Mutational analysis of a nanobody against a Nitrosopumilales cupin

The target was a cupin from Nitrosopumilales.

Target sequence: MAAGVLVLQPGEEDTQEPHDSDEVYFIIQGNGFLKIKNKDYQISENTMYFVEKKAPHFFYGNSKELIVLYFFSGSDS

Starting nanobody, numbered sequentially along the chain: QVQLVESGGGSVQPGGSLRLSCVVSGYTDDIYLLGWFRQVPGKGLEWVSGITRKTGGTYYADSVKGRFTISQDNAKNTVYLQMNSLKPEDTAMYYCAAFKATRYTRDSSPYWGKGTQVTVSS

Modelled complex:
């Protein structure tokens, strides 16, 4: 399982492209929204969000530093 | 090439304290955040605490705020988790993990330690 951290300052653009693997985000700190395809989800600290592979998505609208852990999930254990 | 070795686990009574250590070796220049996760057998991983390596920012899960303190000694490449007021619910295998600050890194393999057991029981 691959993992990393995304850090966005207020006003900074999340320019990520769709990924070839399913992805889980875990919000350490911040606020704002996660757009997945055509739906927007208001984000909360200490909450997980699943994004299926190849789905376009990005974080936006944070008014403070947004720190998010990400995990690329494999379909096998 | 990054290796993480946890230590400091053990058995304590409720209300007791333990201090976990995580020694990080290898090439660490691109590590942004070091953190602790825990796992009860048969359950998923739970995030516990994290510290940003260069800025020193500290972050905690709601379940441990006020009881656990994360700190670092960069001269020793070591991260500590001071666990006070321990409860039976804190019983788990505790893992140290290292995270890079990019979504697109080719070196995206997680750096995990092998874990150290913490058992809180009377």
């Amino acid at each position: 399982m691959a993992a990393g951290v995304l850090v966005l300052q207020p006003g900074e653009e999340d320019t990520q492209e769709p990924h070839d693997s399913d992805e889980v985000y875990f919000i350490i700190q911040g606020n704002g929204f996660l757009k997945i395809k055509n739906k927007d989800y208001q984000i909360s600290e200490n909450t997980m969000y699943f994004v299926e592979k190849k789905a376009p998505h990005f974080f936006y609208g944070n008014s403070k530093e947004l720190i998010v852990l990400y995990f690329f999930s494999g379909s096998d254990s | 090439q990054v290796q993480l070795v946890e230590s400091g686990g053990g058995s304590v009574q409720p209300g007791g304290s333990l201090r976990l250590s995580c020694v990080v070796s290898g090439y660490t220049d691109d590590i942004y955040l070091l953190g602790w996760f825990r796992q009860v057998p048969g359950k998923g991983l739970e995030w516990v605490s994290g510290i940003t390596r260069k800025t020193g920012g500290t972050y905690y899960a709601d379940s441990v705020k006020g009881r656990f303190t994360i700190s670092q000694d960069n001269a020793k490449n070591t991260v500590y988790l001071q666990m006070n007021s321990l409860k039976p619910e804190d019983t788990a295998m505790y893992y140290c993990a290292a995270f890079k600050a990019t979504r697109y890194t080719r070196d995206s393999s997680p750096y995990w330690g092998k874990g150290t057991q913490v058992t809180v029981s009377s």

All structures and binding outcomes below are computed predictions, not measurements.

1. For the Y59R/T102N mutant, predicted binding deteriorated relative to the starting nanobody, which remained the current lead. In the binder, Y59 of CDR2 had rested against target I28, Q29 and I67, and T102 of CDR3 had formed a backbone hydrogen bond with target V5. The mutant could not be placed reliably on the target, and the effects of the two mutations could not be separated.

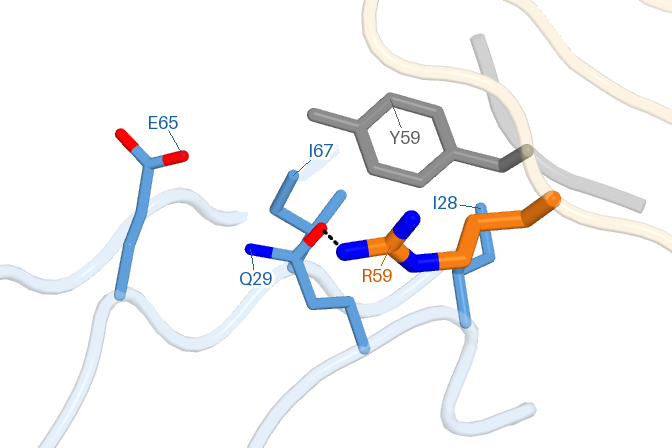
Y59R near target I28, Q29, E65 and I67, with the old side chain in gray, the new one in orange and target residues in blue. These views use one predicted model apiece and draw its polar contacts as dashes; the discussion ignores those that don't recur across predictions.

2. With F99L, recognition of the target was predicted to continue about unaltered. In CDR3, F99 had spanned target strand residues A3, G4, V5, L69 and F71, whereas the smaller leucine reached only G4 and V5. New contacts elsewhere may have compensated: binder Y32 met target I67, binder L45 met target M1, and binder Y59 hydrogen-bonded to target Q29. The current lead kept F99.

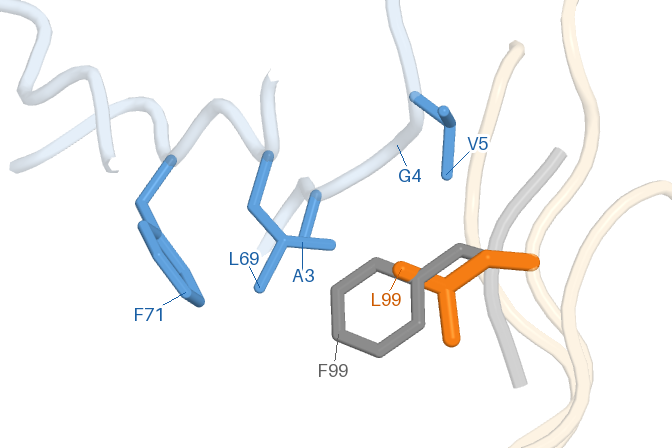
F99L with target A3, G4, V5, L69 and F71.

3. The prediction for R106G was likely worse binding, and the mutant was set aside. This CDR3 arginine had made no steady contact with the target, yet its removal left the binding geometry uncertain. The contacts did not explain the result.

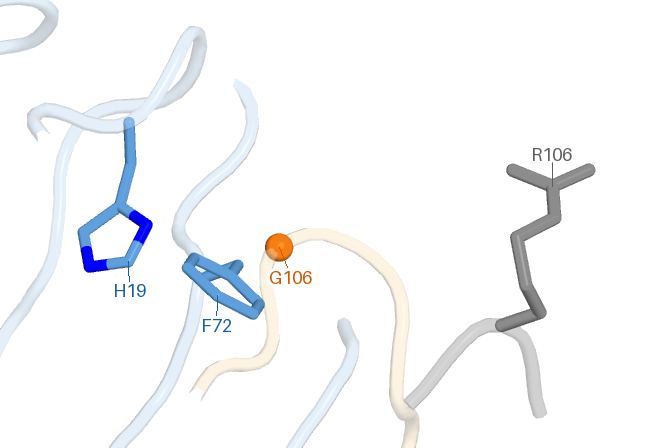
R106G, laid onto the earlier design's pose, near target H19 and F72.

4. Modelling of Y32F/Y59M/A101D/Y104G indicated impaired binding, and the current lead stood. Binder Y32 in CDR1 had lain against target V5 and V7, and binder Y59 against target I28, Q29 and I67. In CDR3, A101 had grazed target V5 and Y104 had contacted target Q16. No dependable complex emerged. Lost aromatic surface or a charge beside the target valine could have contributed, but neither was isolated.

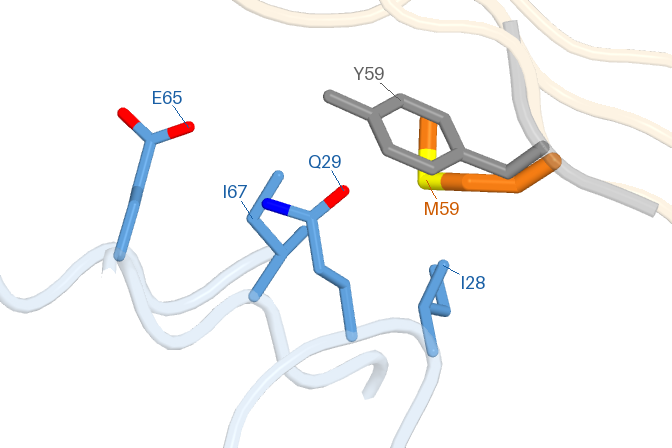
Y59M with target I28, Q29, E65 and I67.

5. For the Y59S/S108L mutant, predicted binding persisted roughly unchanged, and neither mutation was kept. Serine at binder position 59 retained only the contact with target I28, while leucine at CDR3 position 108 brushed target A2 and A3 as serine had. Binder Y32 shifted from target V5 to I67 and E65, and binder F99 lost target A3. The ring at position 59 thus appeared dispensable in this background.

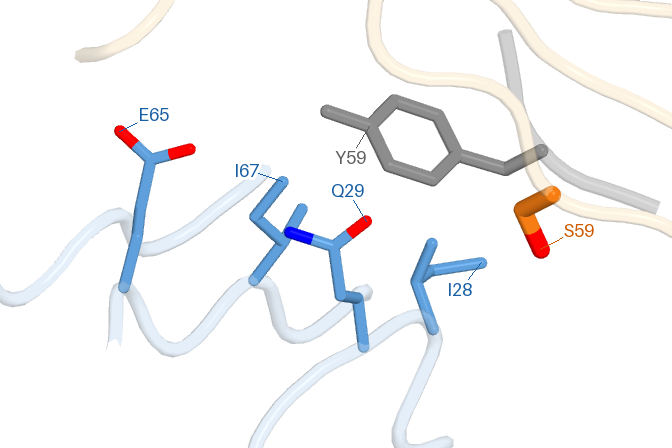
Y59S with target I28, Q29, E65 and I67.

6. With F99R/A101S/R103Y/P110M, recognition of the target was expected to deteriorate, so the current lead was retained. These CDR3 positions had lined the target's N-terminal segment, with F99 over target A3 to V5, A101 near V5, R103 on L6, and P110 on A2 and A3. The mutant's placement was unresolved. Arginine in the nonpolar site of binder F99 was one plausible cause among the four changes.

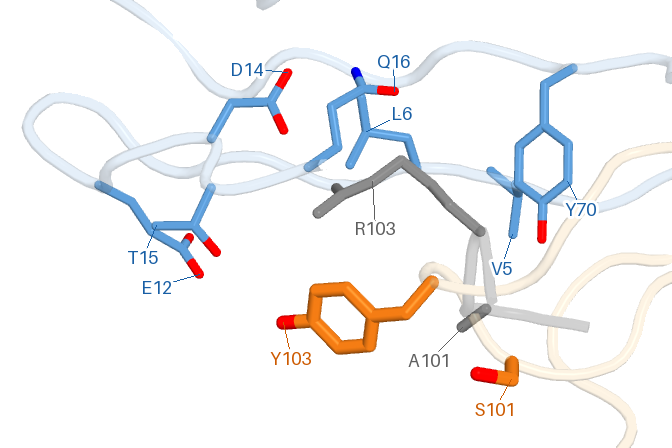
R103Y and A101S, laid onto the earlier design's pose, near target V5, L6, E12, Q16 and Y70.

7. The prediction for P110D was likely better binding, and this mutant became the current lead. The CDR3 proline had contacted target A2 and A3, and aspartate stayed against A3. The gains lay further along the loop, where binder T105 now met target L6 and hydrogen-bonded to target Q16 and Y25. Releasing the backbone constraint of proline may have let CDR3 settle differently, although the aspartate side chain could also have mattered.

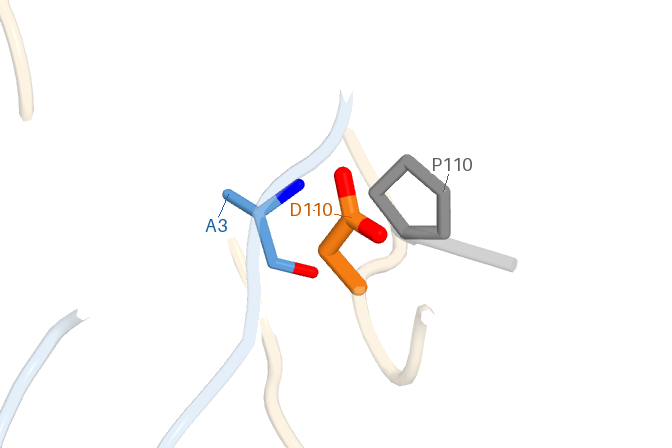
P110D beside target A3, with the old binder laid onto the new pose.

8. Modelling of F99L/T105V indicated improved binding, and both CDR3 mutations were carried forward. Leucine kept target A3, G4 and V5 but gave up L69. Valine, similar to threonine in shape, lost the hydrogen bonds to target Q16, H19, E23 and Y25 while remaining against L6, Q16 and Y70. Among other shifts, binder framework residues W47 and Y95 gained target F71 and M1, respectively. Because F99L alone had been neutral, a nonpolar fit at position 105 was a plausible reason, though that comparison came from an earlier background.

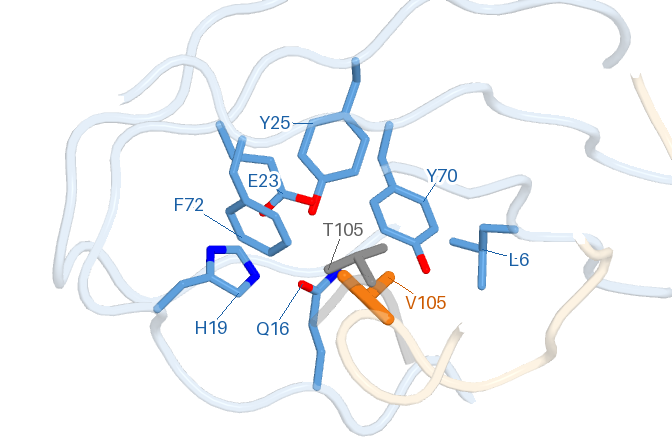
T105V among target L6, Q16, H19, E23, Y25 and Y70.

9. For the L33G mutant, predicted binding deteriorated sharply, and leucine was retained. This CDR1 residue had made only glancing contact with target V5 and I28, too little to explain why the complex became poorly defined. The leucine may have supported the neighbouring binder loops in a way that flexible glycine could not.

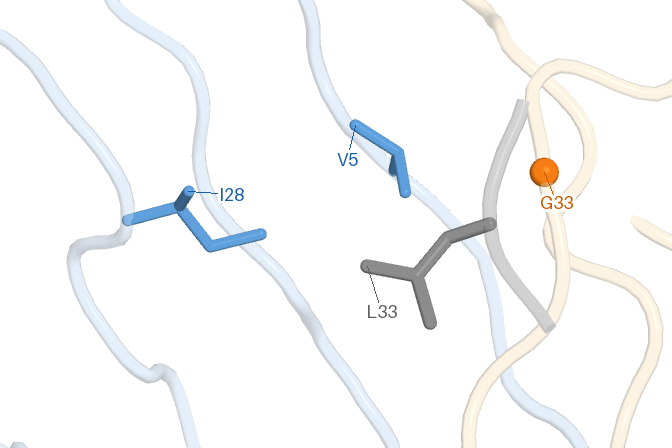
L33G near target V5 and I28.

10. With S108L/D110M, recognition of the target was predicted to deteriorate greatly, and the mutant was dropped. In the current lead, D110 lay against target A2 and A3 and hydrogen-bonded to the A3 backbone, while binder S108 only skimmed A3. No reliable arrangement was found for the mutant. A methionine side chain is a poor substitute for a carboxylate as an acceptor, and S108L had been tolerated in mutant 5, so suspicion fell tentatively on D110M.

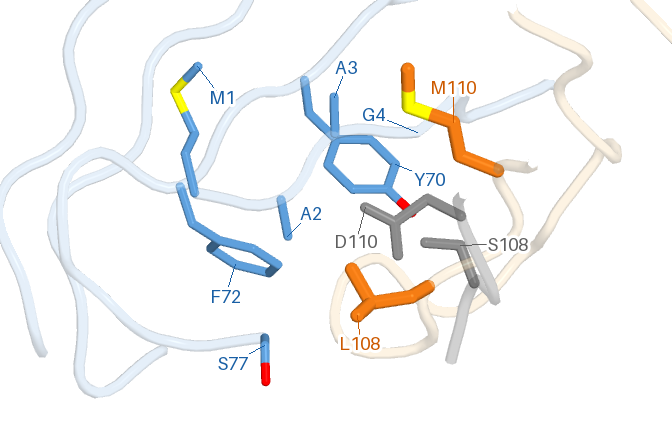
D110M and S108L near target M1, A2, A3, G4, Y70 and F72.

11. The prediction for Y59M/L99Y/S108F/D110W was likely far worse binding, leaving the current lead in place. Binder Y59 had covered target F26 and I28, and the three CDR3 residues had sat along target A2 to V5. The mutant's orientation was uncertain. Three larger aromatic side chains may have crowded this stretch, and tryptophan also removed the carboxylate that had bonded to the target backbone.

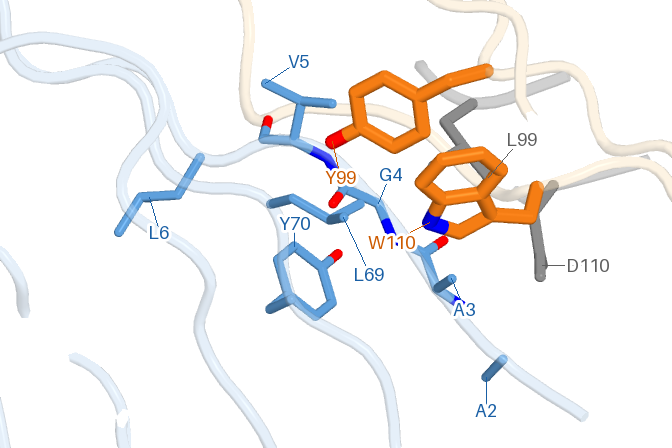
L99Y and D110W, laid onto the earlier design's pose, near target A2 to L6, L69 and Y70.

12. Modelling of G56D/K100F/R103K/R106G indicated improved binding, and all four mutations entered the current lead. Position 56 in CDR2 had no steady contact before or after. In CDR3, F100 preserved the backbone pairing with target V5, while K103 kept the salt bridge to target loop residue E12 and added a hydrogen bond to the target V7 backbone. Binder R106 had only brushed target H19, Y70 and F72, whereas the glycine backbone hydrogen-bonded to Y70. No single mutation could be credited, and the contrast with mutant 3 suggested that the effect of R106G depended on its surroundings or was outweighed here.

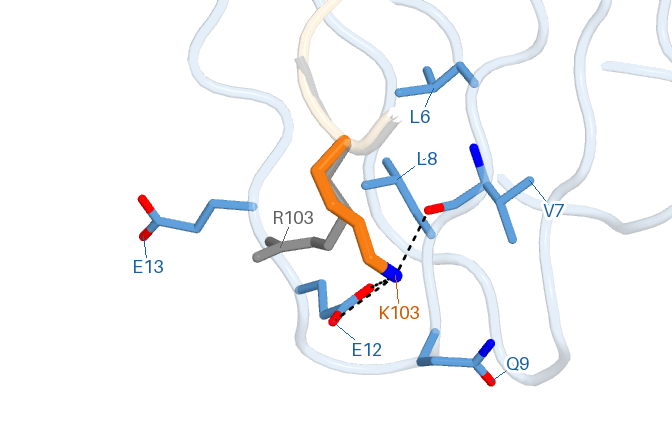
R103K with target L6, V7, L8, Q9, E12 and E13.

13. For the F100K/K103R/G106R/S108A mutant, predicted binding deteriorated, and the current lead was unchanged. The backbone bonds from binder positions 100 and 106 to target V5 and Y70 survived, so the latter did not require glycine. Binder R103 still paired with target E12 but bonded to the backbone of target E13 instead of V7. Alanine removed the hydrogen bond from binder S108 to target Y70, a possible cost that could not be separated from the three reversions.

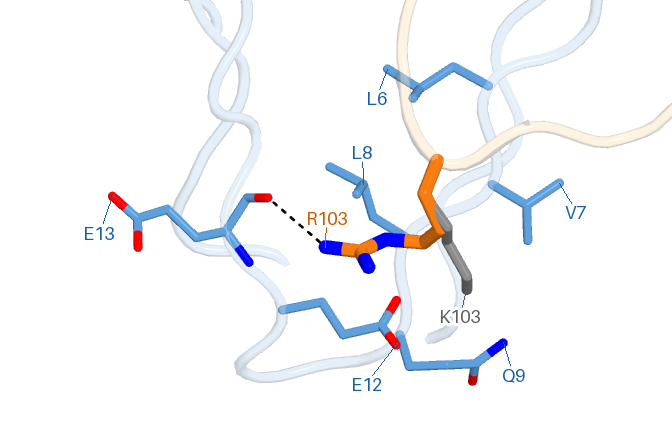
K103R with target L6, V7, L8, Q9, E12 and E13.

14. With F100N, recognition of the target was expected to deteriorate markedly, and phenylalanine stayed. The backbone bond to target V5 persisted, but contacts shifted elsewhere. Binder L45 lost target M1, binder W47 exchanged target F71 for I28, and binder Y59 exchanged target F26 for Q29. Since lysine had served here in earlier leads, polarity alone seemed an insufficient explanation. Asparagine, which is less suited to extended strands, may have altered how CDR3 seated the nanobody.

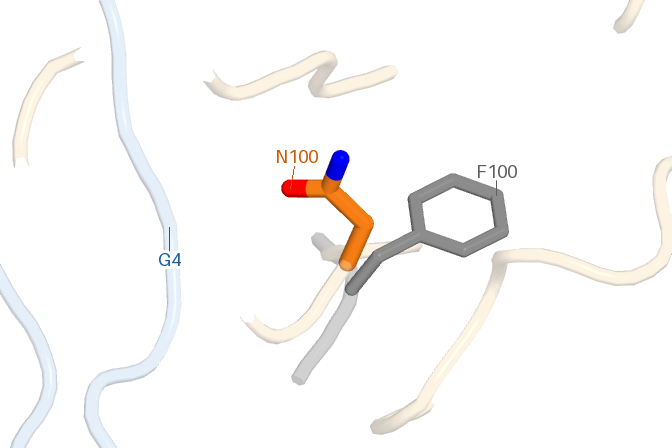
F100N beside target G4.

15. The prediction for L33M/S108R was likely far worse binding, and neither mutation was adopted. Binder L33 had contacted target L69, whereas methionine lay against target I28. Arginine at binder position 108 lost the hydrogen bond to target Y70 and merely grazed target A2. Binder W47 and Y59 again lost target F71 and F26, suggesting a displacement like that of mutant 14, which either mutation could have caused.

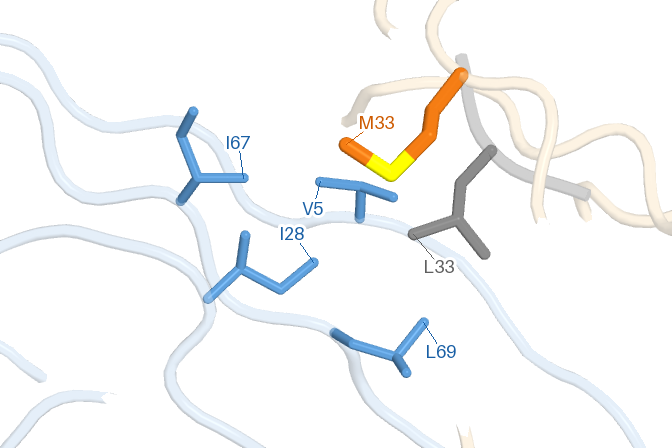
L33M with target V5, I28, I67 and L69.

16. Modelling of Y32P/Y59W indicated severely impaired binding, and the current lead stood. Binder Y32 had bridged target V5, V7 and I67, and binder Y59 had rested on target F26 and I28. The mutant gave no trustworthy complex. Proline may have distorted CDR1 while uncovering a hydrophobic patch, although a poor fit of the larger tryptophan was also possible.

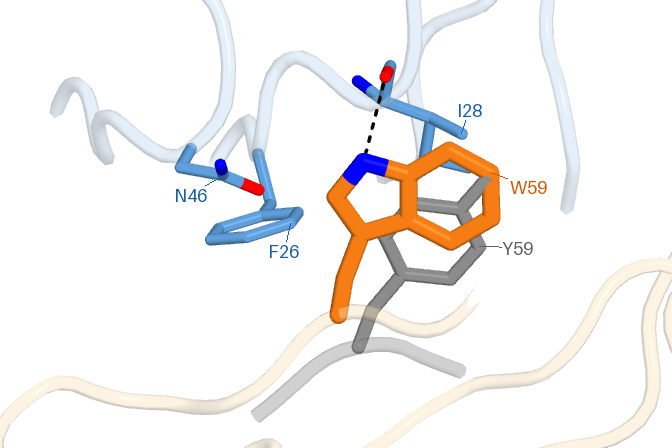
Y59W near target F26, I28 and N46.

17. For the Y32N/L33F/G106K/S108Y mutant, predicted binding deteriorated steeply, and none of the mutations was kept. In CDR1, Y32 and L33 had covered target V5, V7, I67 and L69. In CDR3, G106 and S108 had hydrogen-bonded to target Y70. The new contacts could not be assigned, but reduced nonpolar cover at position 32 and added bulk around target Y70 were both candidate causes.

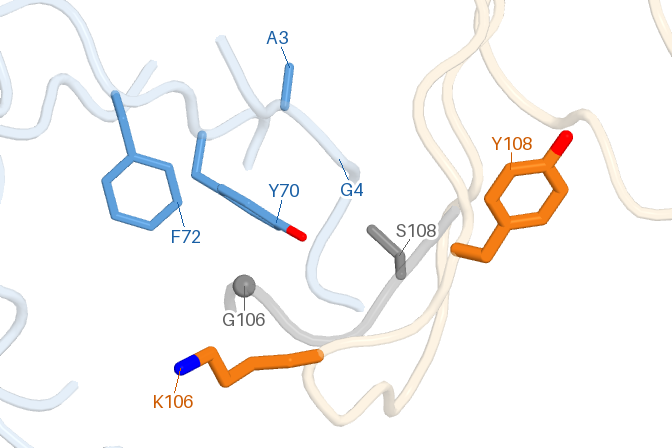
G106K and S108Y, laid onto the earlier design's pose, near target A3, G4, Y70 and F72.

18. With T52I/Y104V, recognition of the target was predicted to improve, and the mutant became the current lead. In CDR2, T52 had lacked a steady contact, and isoleucine just reached target I28. In CDR3, valine kept the tyrosine's light contact with target L6 and Y70 but not T15. Binder L33, W47 and W112 gained target V5, M48 and A2, respectively, so the pair may have acted indirectly by improving the nonpolar fit elsewhere.

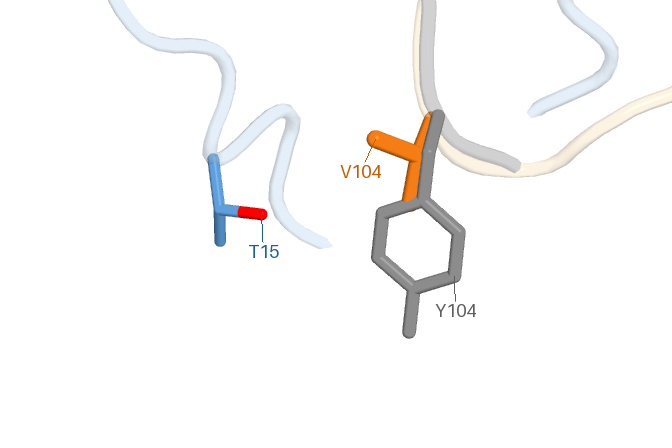
Y104V near target T15.

Mutant 18 was the best design overall, with a confidently modelled interface and far better predicted binding than the starting nanobody. It carried T52I/G56D/F99L/K100F/R103K/Y104V/T105V/R106G/P110D.

Final sequence: QVQLVESGGGSVQPGGSLRLSCVVSGYTDDIYLLGWFRQVPGKGLEWVSGIIRKTDGTYYADSVKGRFTISQDNAKNTVYLQMNSLKPEDTAMYYCAALFATKVVGDSSDYWGKGTQVTVSS

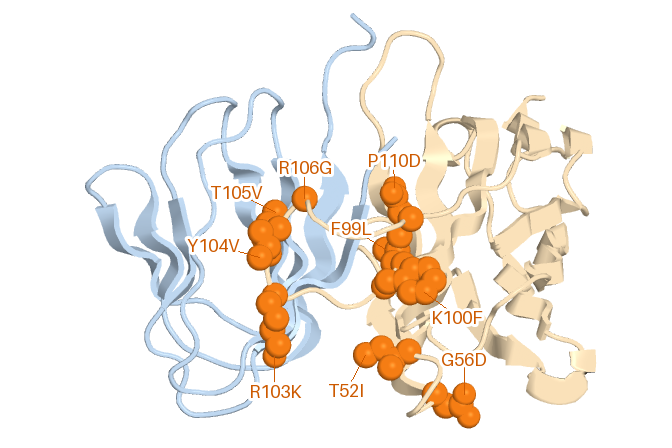
The whole final complex, with the target in pale blue, the binder in pale orange and side chains that differ from the start as orange spheres.

The predictions favored a binder whose CDR3 ran along the target's N-terminal strand, pairing the backbones of F100 and T102 with target V5 and V7. Side chains mattered even there, with phenylalanine strongly preferred to asparagine at position 100. Modest nonpolar residues suited binder position 99, over target A3 and G4, and position 105, against target L6 and Y70. The favored polar contacts joined binder K103 to target E12 and V7, binder D110 to the target A3 backbone, and the small binder residues G106 and S108 to target Y70.

Around this loop, the predictions favored hydrophobic cover of the target's strands. Binder Y32 and L33 covered target V5, V7 and I67, while binder F37, L45, W47 and Y59 covered target F26, I28, M48, L69 and F71. Binder Y95 and W112 met the target's N-terminus. The clearest substitutions to avoid were glycine at binder position 33 and asparagine at 100. Arginine at 99, loss of Y32, bulky residues at 108 in the later leads and hydrophobic replacements for D110 also appeared unfavorable, although each was seen only alongside other mutations.